# Designing a minibinder for a streptococcal peptidase domain

A phenylalanine stands out from the polar and acidic residues around it in a loop of the target, a Streptococcus protein containing a peptidase S24/S26A/S26B/S26C domain. A 64-residue minibinder is modelled against this site. All structures and outcomes here come from computation, and no affinity is measured.

Target sequence: MSKEIREKDHRKQIVKQDKRPTKRVSIYAKADAQGFELSEVPVDCLDYPVPIPVHDIAFKVVGDSLQPSFFDDEVIFVIKDSILRTGDICIVQLKCQYHVMKVSQNRDNGDILLNSLNSSKVPNTLSEKDDFTIFGKVVLM

Starting binder: DRAYLKYEFYKALNIARPYFESDPRLFALAKEVSARLKQGDIEGAREYLREFRRELERVREAAQ

Backbone model:
């Protein structure tokens, strides 16, 4: 008894520093390639390992439809009011839903295009003629 | 534990993504890690993560 108690007390006194530094991250949407809704309140909260990129809002990927760009259970960090360039990934609002899309440029006329990350999902491609709003830019780490 | 394993996988994913289009084996290994994590198969996920890291290093060295 005394040996076991002292051994447990000794191990208890040795502070385990195996906790990685984390920060609380609130999740405001469950993202996939089909389109998703944005919640006004967190739908999940998690402890995410630092460093965490500067961001305005975060979403969690659900399922495999955003592969290879994002895998299930990954966190997407988004910054609003950012300049978009070819190759960037952004969040757009189209009607009542939000979509993850990639910025590209039409090689023939230079127009900016937004492409779905999953070519089998709608909308597949958006152009300047479509009625959408840029919600924000995905921070690529 | 599971949280640690997921963190290590995500760090490797950030490095691996540029190679997925050109290296189907690397992408297949990433899918296996993800599938095992979803199933709660921690030991399987750990084994596939080791293979994924080894393939990633091979691909990165070949690219240099």
């Amino acid at each position: 008894m005394s040996k076991e108690i002292r051994e447990k007390d000794h191990r208890k006194q040795i502070v385990k520093q195996d906790k990685r530094p984390t920060k609380r991250v609130s999740i405001y949407a469950k993202a996939d390639a089909q389109g998703f809704e944005l919640s006004e309140v967190p739908v999940d909260c998690l402890d995410y390992p630092v460093p965490i990129p500067v961001h305005d809002i975060a979403f969690k990927v659900v399922g495999d439809s955003l592969q290879p760009s994002f895998f299930d259970d990954e966190v997407i960090f988004v910054i609003k009011d950012s300049i978009l360039r070819t190759g960037d990934i952004c969040i757009v609002q189209l009607k009542c839903q939000y979509h993850v899309m990639k910025v590209s440029q039409n090689r023939d006329n230079g127009d900016i295009l937004l492409n779905s990350l999953n070519s089998s999902k709608v909308p597949n491609t958006l152009s300047e003629k479509d009625d959408f709003t840029i919600f924000g830019k995905v921070v690529l780490m | 534990d599971r949280a640690y394993l997921k963190y290590e996988f995500y760090k490797a994913l950030n490095i691996a993504r540029p190679y997925f289009e050109s290296d189907p084996r690397l992408f297949a290994l990433a899918k296996e890690v993800s599938a095992r994590l979803k199933q709660g198969d921690i030991e399987g996920a750990r084994e596939y993560l080791r293979e994924f890291r080894r393939e990633l290093e091979r691909v990165r060295e070949a690219a240099q």

That phenylalanine is the target's F71, and the binder surrounds it with L13 and F20 from helix 1 and F27, A30 and S34 from helix 2. Nearby, the binder's K6, R17 and K38 form salt bridges with the target's D73, E74 and D64, respectively. Every mutation is in the binder, and each variant is compared with the parent, the best design so far.

## R to W at position 17

How does the W17 variant stack up against the parent on predicted binding? Far behind it. In helix 1, R17 hydrogen-bonds to the backbone of target S69 and pairs with E74. The variant cannot be placed reliably, probably because a bulky, neutral ring suits this polar spot poorly.

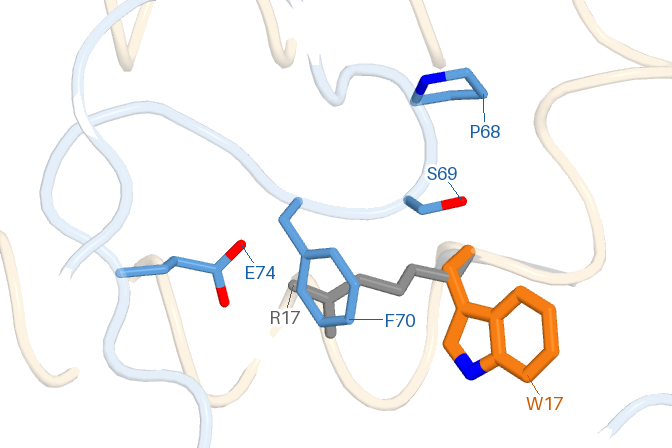
R to W at position 17, laid onto the parent's pose near target S69 and E74, with the old side chain gray, the new one orange and target residues blue. Each close-up shows one of several predicted models, with close polar atoms joined by dashes; the description keeps to bonds found in a majority of the models.

## K to R at position 6, R to N at position 17 and A to P at position 30

Is this variant predicted to improve on the parent? No, it is a large step backward, with no dependable binding mode. Asparagine cannot replace R17's salt bridge to target E74, and proline may distort helix 2 beside target F71. Position 6, opposite target D73, keeps its charge. The three effects cannot be separated.

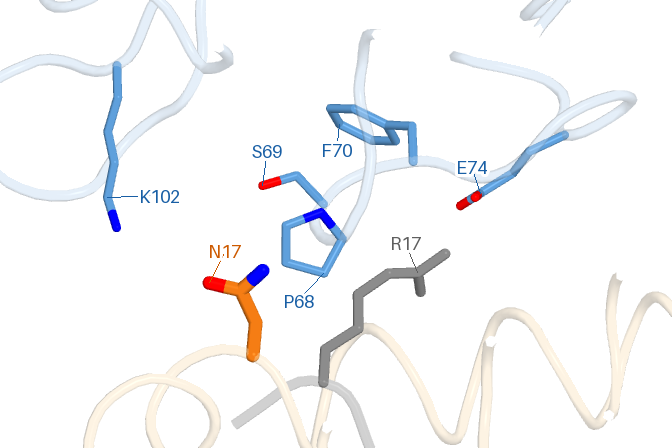
R to N at position 17, near target S69, F70 and E74.

## F to Y at position 20

Is the Y20 variant a stronger binder in the model? No, a weaker one. F20 in helix 1 rests against target P68 and F71. The variant's placement is uncertain, but its added hydroxyl may be unwelcome in this nonpolar patch.

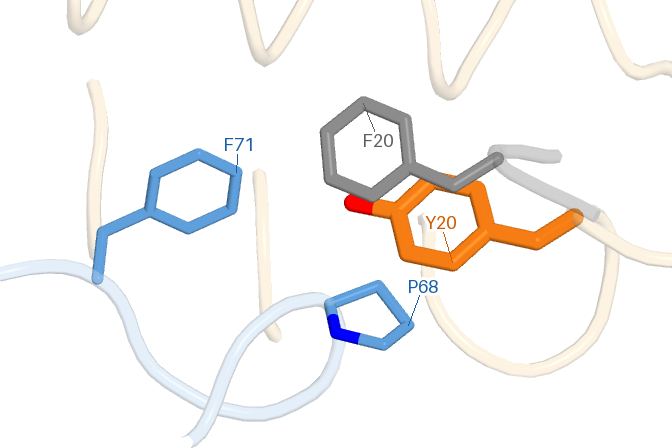
F to Y at position 20, beside target P68 and F71.

## F to M at position 27

Assume methionine is introduced here. Is binding predicted to drop? Yes, it is. F27 in helix 2 covers target Q67, P68 and F71. No clear arrangement emerges with methionine, whose flexible, unbranched chain may make a less stable surface.

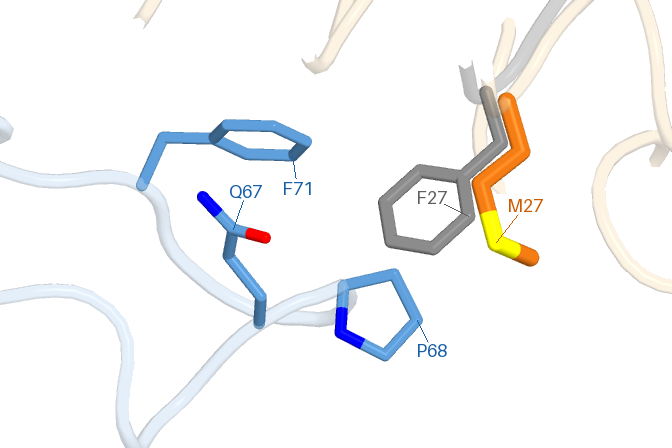
F to M at position 27, beside target Q67, P68 and F71.

## L to Q at position 13

Does glutamine improve the fit with the target? No, predicted binding worsens. L13 in helix 1 lies against target F71. The variant's position is unresolved, though a long, polar side chain is plausibly a poor neighbour for that ring.

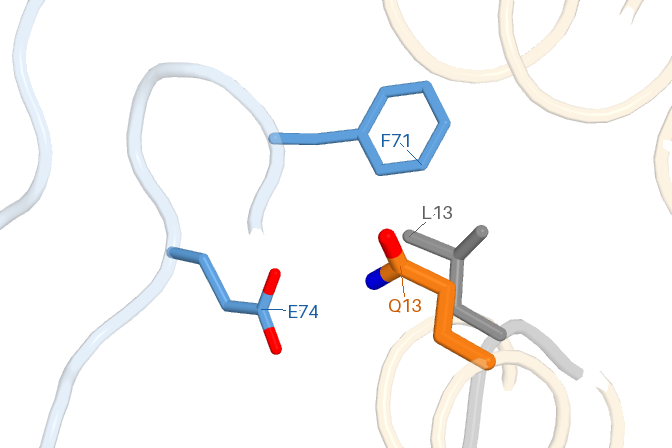
L to Q at position 13, near target F71 and E74.

## K to M at position 31

Does this mutation make a weaker binder? Yes, weaker by prediction, with no trustworthy placement. K31 in helix 2 only grazes target Q67 and F71, so its contacts explain little. Methionine has a similar length but no charge, which hints that charge or polarity matters at this edge.

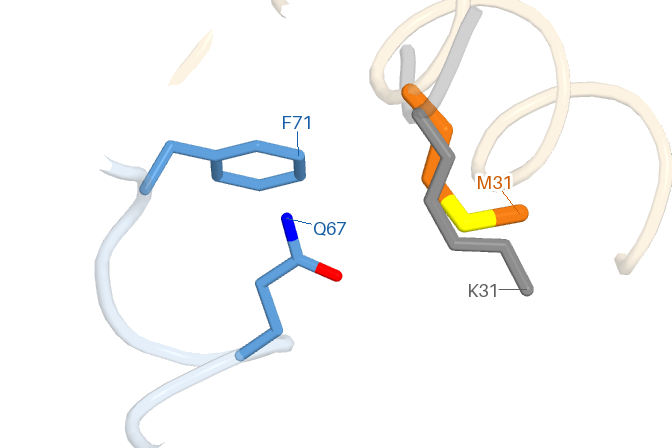
K to M at position 31, near target Q67 and F71.

## K to R at position 31

Where does the R31 variant stand on predicted binding? Ahead of the parent. Arginine keeps the positive charge and likewise just brushes target Q67 and F71, while binder L13 gains contact with target E74. These small differences do not clearly explain the gain. This variant becomes the parent.

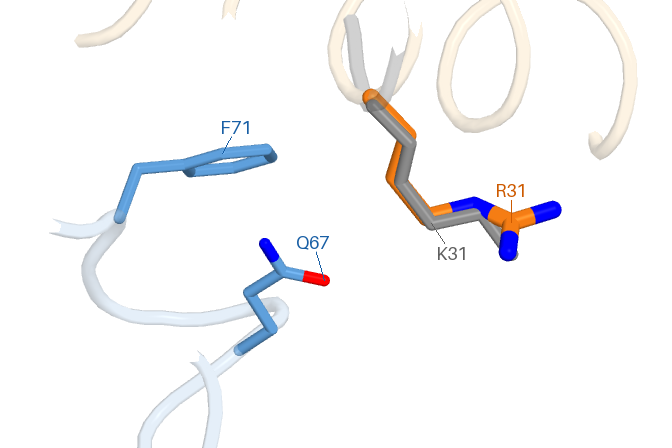
K to R at position 31, near target Q67 and F71.

## L to A at position 13

Is the A13 variant predicted to be an improvement? Yes, a large one. Leucine touches target F71 and E74, whereas alanine touches only F71. Along helix 1, A3 reaches target P49, and Y7 meets target M141 and hydrogen-bonds to the backbone of P51. Binder E8 loses its salt bridge to target R20, and Y10 loses hydrogen bonds to the backbone of target D73 and E74.

The smaller side chain probably lets the helix settle more comfortably around F71. A13 is carried forward alongside R31.

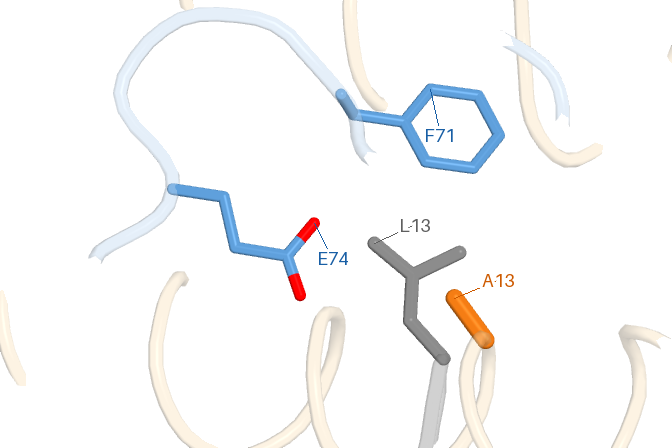
L to A at position 13, near target F71 and E74.

## F to Y at position 9, F to R at position 20 and K to R at position 38

Is this variant expected to bind more strongly? No, far more weakly. Y9 trades contact with target F71 for a hydrogen bond to the backbone of D72. Arginine at position 20 leaves target P68, stays against F71, and bonds to the S69 backbone and E74. In helix 2, the salt bridge from position 38 moves from target D64 to D72.

The binder shifts, losing contacts around target Y48 and P49 and bringing its K6 near the like charge of target K60. The new polar bonds apparently cannot compensate, though no single mutation can be blamed.

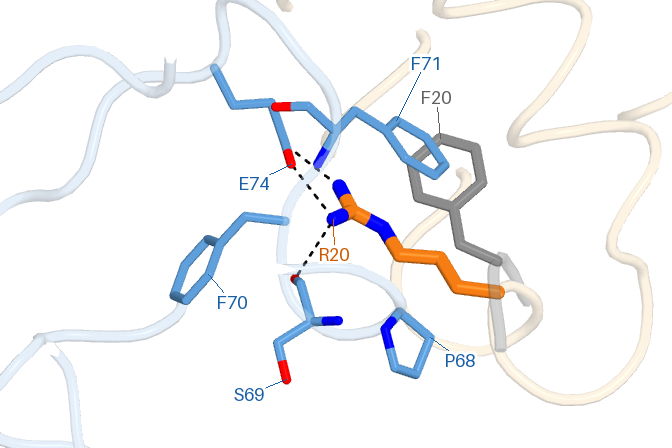
F to R at position 20, with the old binder laid onto the new pose, near target P68, S69, F71 and E74.

## Y to H at position 4, K to Q at position 6 and F to M at position 9

Suppose all three are introduced. Is binding predicted to fall? Yes, sharply, leaving the binding mode unclear. In the parent's helix 1, Y4 leans on target R20, K6 pairs with D73 and F9 meets F71. The smaller ring, the lost charge and the more flexible chain could each contribute.

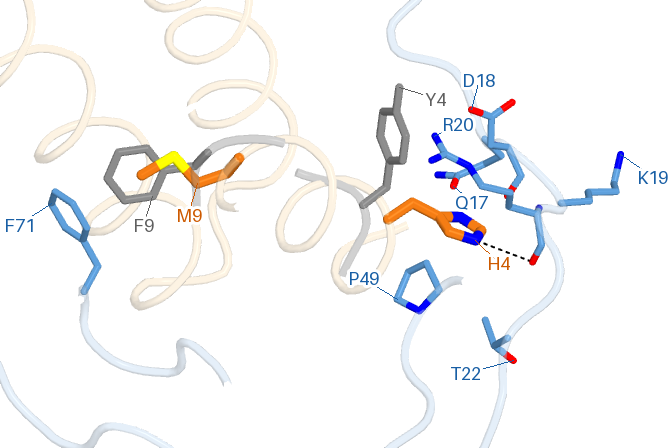
Y to H at position 4 and F to M at position 9, near target R20, T22, P49 and F71.

## Y to F at position 4, Y to F at position 10 and N to R at position 14

Do these mutations improve complementarity with the target? Yes, predicted binding improves. F4 keeps contact with target R20 and adds T22 and P49. F10 gives up a hydrogen bond to the backbone of target D72 but stays against D73 and E74. R14 exchanges asparagine's contact with target L140 for a salt bridge to E74.

Binder E8 regains target R20, while A3 loses target P49 and Y7 loses P51 and M141. Broader nonpolar contact and charge pairing may both help, but the credit belongs to the set. All three mutations enter the parent.

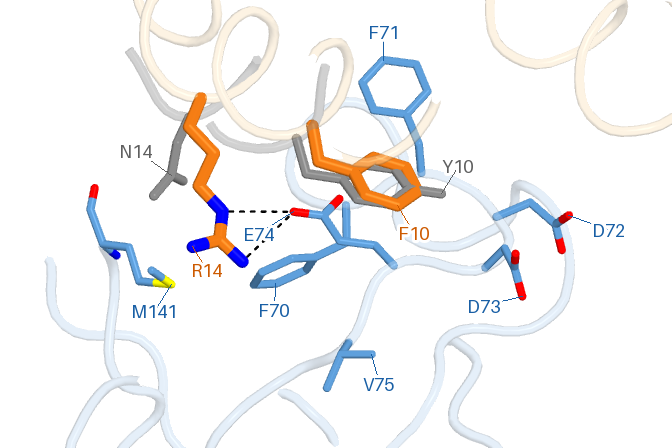
Y to F at position 10 and N to R at position 14, near target D72, D73, E74 and M141.

## A to M at position 30

Does methionine here weaken predicted binding? Yes, greatly. A30 in helix 2 sits directly against target F71. The variant has no convincing placement, most likely because the longer side chain takes space that the ring needs.

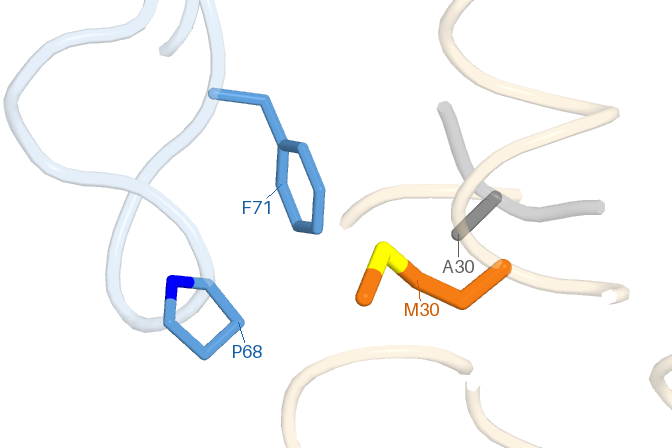
A to M at position 30, beside target P68 and F71.

## F to L at position 27

How does the L27 variant compare on predicted binding? It is roughly level with the parent. Phenylalanine lies against target Q67, P68 and F71, while leucine only skims the last two. Binder R31 gains a hydrogen bond to target Q67, perhaps offsetting the loss. Branched leucine seems a better substitute than methionine, although the two are tested in different parents. F27 stays.

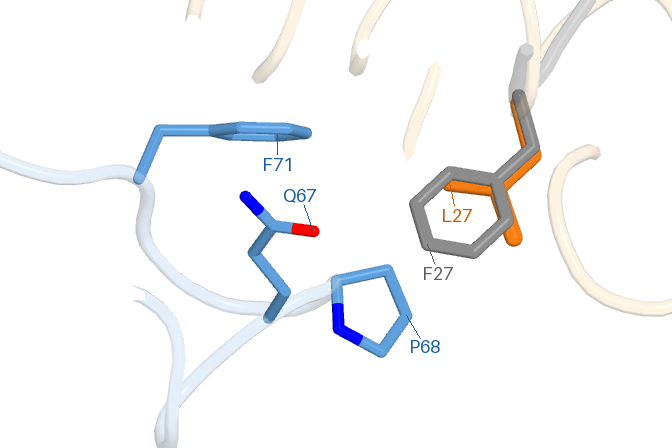
F to L at position 27, beside target Q67, P68 and F71.

## F to I at position 20

Is the I20 variant predicted to be an advance? No, it is roughly equal. Isoleucine keeps target P68 but loses F71, and binder E21 also comes to touch P68. The salt bridges from binder E8 and R14 disappear. Together with the tyrosine result, this suggests that being nonpolar matters more here than being aromatic. The parent keeps F20.

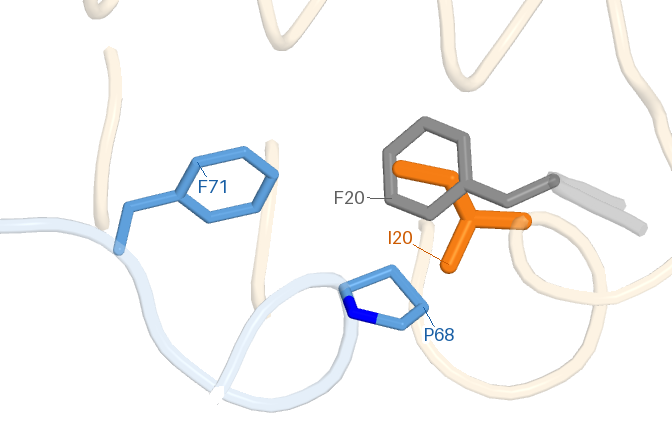
F to I at position 20, beside target P68 and F71.

## K to R at position 6

Is the R6 variant modelled as a stronger binder? No, as a weaker one. Arginine keeps lysine's salt bridge to target D73 and adds close contact with it, so the contacts do not explain the decline. The swap that helps at position 31 does not transfer here.

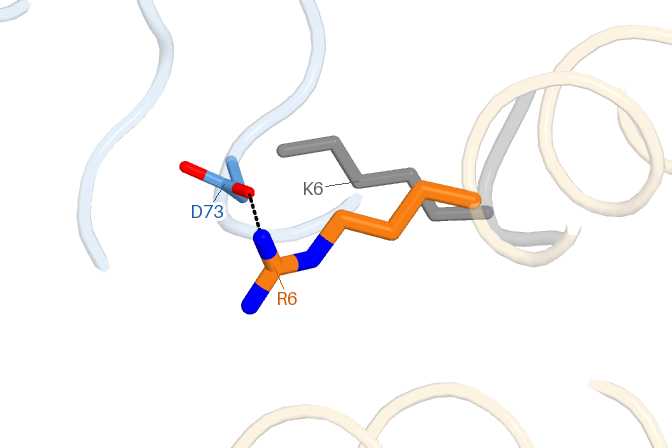
K to R at position 6, opposite target D73.

## A to Y at position 13

Assume tyrosine goes in here. Is binding predicted to drop? Yes, steeply, and the binder's position becomes uncertain. A13 fits close against target F71, where a large ring probably causes crowding. That reading agrees with alanine's advantage over leucine.

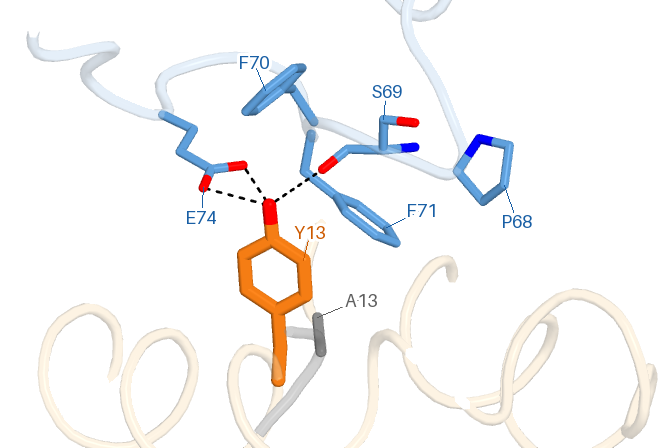
A to Y at position 13, near target S69, F71 and E74.

## F to D at position 4, F to Y at position 10 and F to R at position 20

Does this combination improve the interface? No, predicted binding is far worse. D4 forms a salt bridge with target R20 but gives up T22 and P49. Y10 moves toward target Y48 and P49 and hydrogen-bonds to the D73 backbone. Arginine at position 20 again leaves target P68 and bonds to S69 and E74.

The binder shifts, and its E8 and R14 lose their salt bridges. Both variants with arginine at position 20 shift and fare poorly, which casts suspicion on it without isolating its effect.

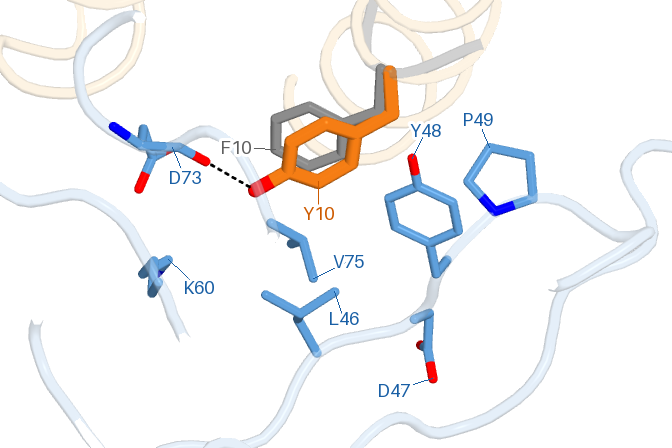
F to Y at position 10, with the old binder laid onto the new pose, near target Y48, P49 and D73.

## Y to L at position 7

Does leucine here make a weaker binder? Not weaker, just about equivalent in the prediction. This helix 1 position keeps target P49 but loses Y48. Binder A3 gains target P49, F10 gains F71, and R17 moves from S69 to P68, while E8 loses its salt bridge. The changes appear to balance, and Y7 stays.

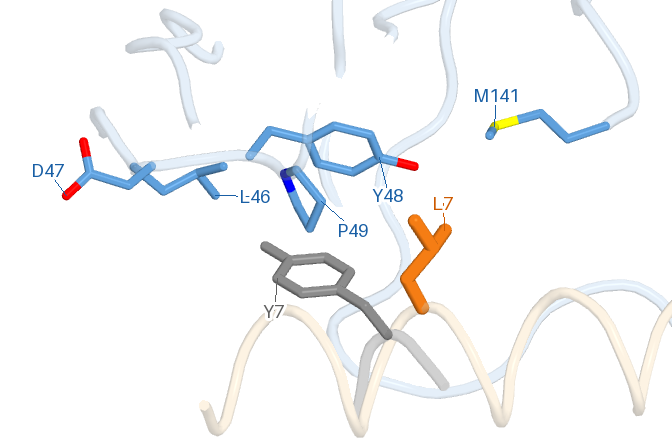
Y to L at position 7, beside target Y48 and P49.

## The resulting design

The best design differs from the start at F4, F10, A13, R14 and R31. It is predicted to bind far better than the start, and its interface is modelled with confidence.

Final binder: DRAFLKYEFFKAARIARPYFESDPRLFALAREVSARLKQGDIEGAREYLREFRRELERVREAAQ

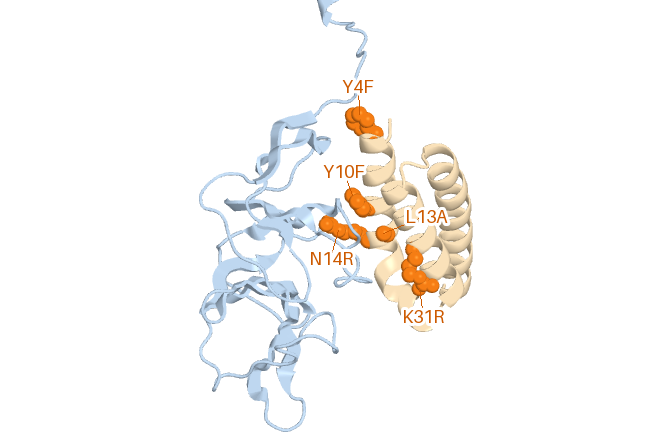
The whole final complex, with the target pale blue, the binder pale orange and the side chains that differ from the start shown as orange spheres.

## What this target wants from a binder

The predictions favor a roomy, largely nonpolar pocket around target F71 and P68. Alanine suits binder positions 13 and 30, with F9, F20, F27 and S34 completing the pocket. Isoleucine at 20 and leucine at 27 are each tolerated. A second patch sets binder F4 and Y7 against target P49 and its neighbours, with leucine acceptable at 7.

Around these patches, the favored design matches charges: binder K6 with target D73, E8 with R20, R14 with E74, and K38 with D64. Binder F10 lies along target D73 and E74, R17 sits by target S69, and arginine is preferred at 31. The support for F4, F10 and R14 is joint.

The predictions disfavor larger residues at 13 and 30, tryptophan at 17, tyrosine at 20, methionine at 27 or 31, and arginine at 6. They also cast doubt on replacing nonpolar contacts with charged ones, even when new salt bridges form.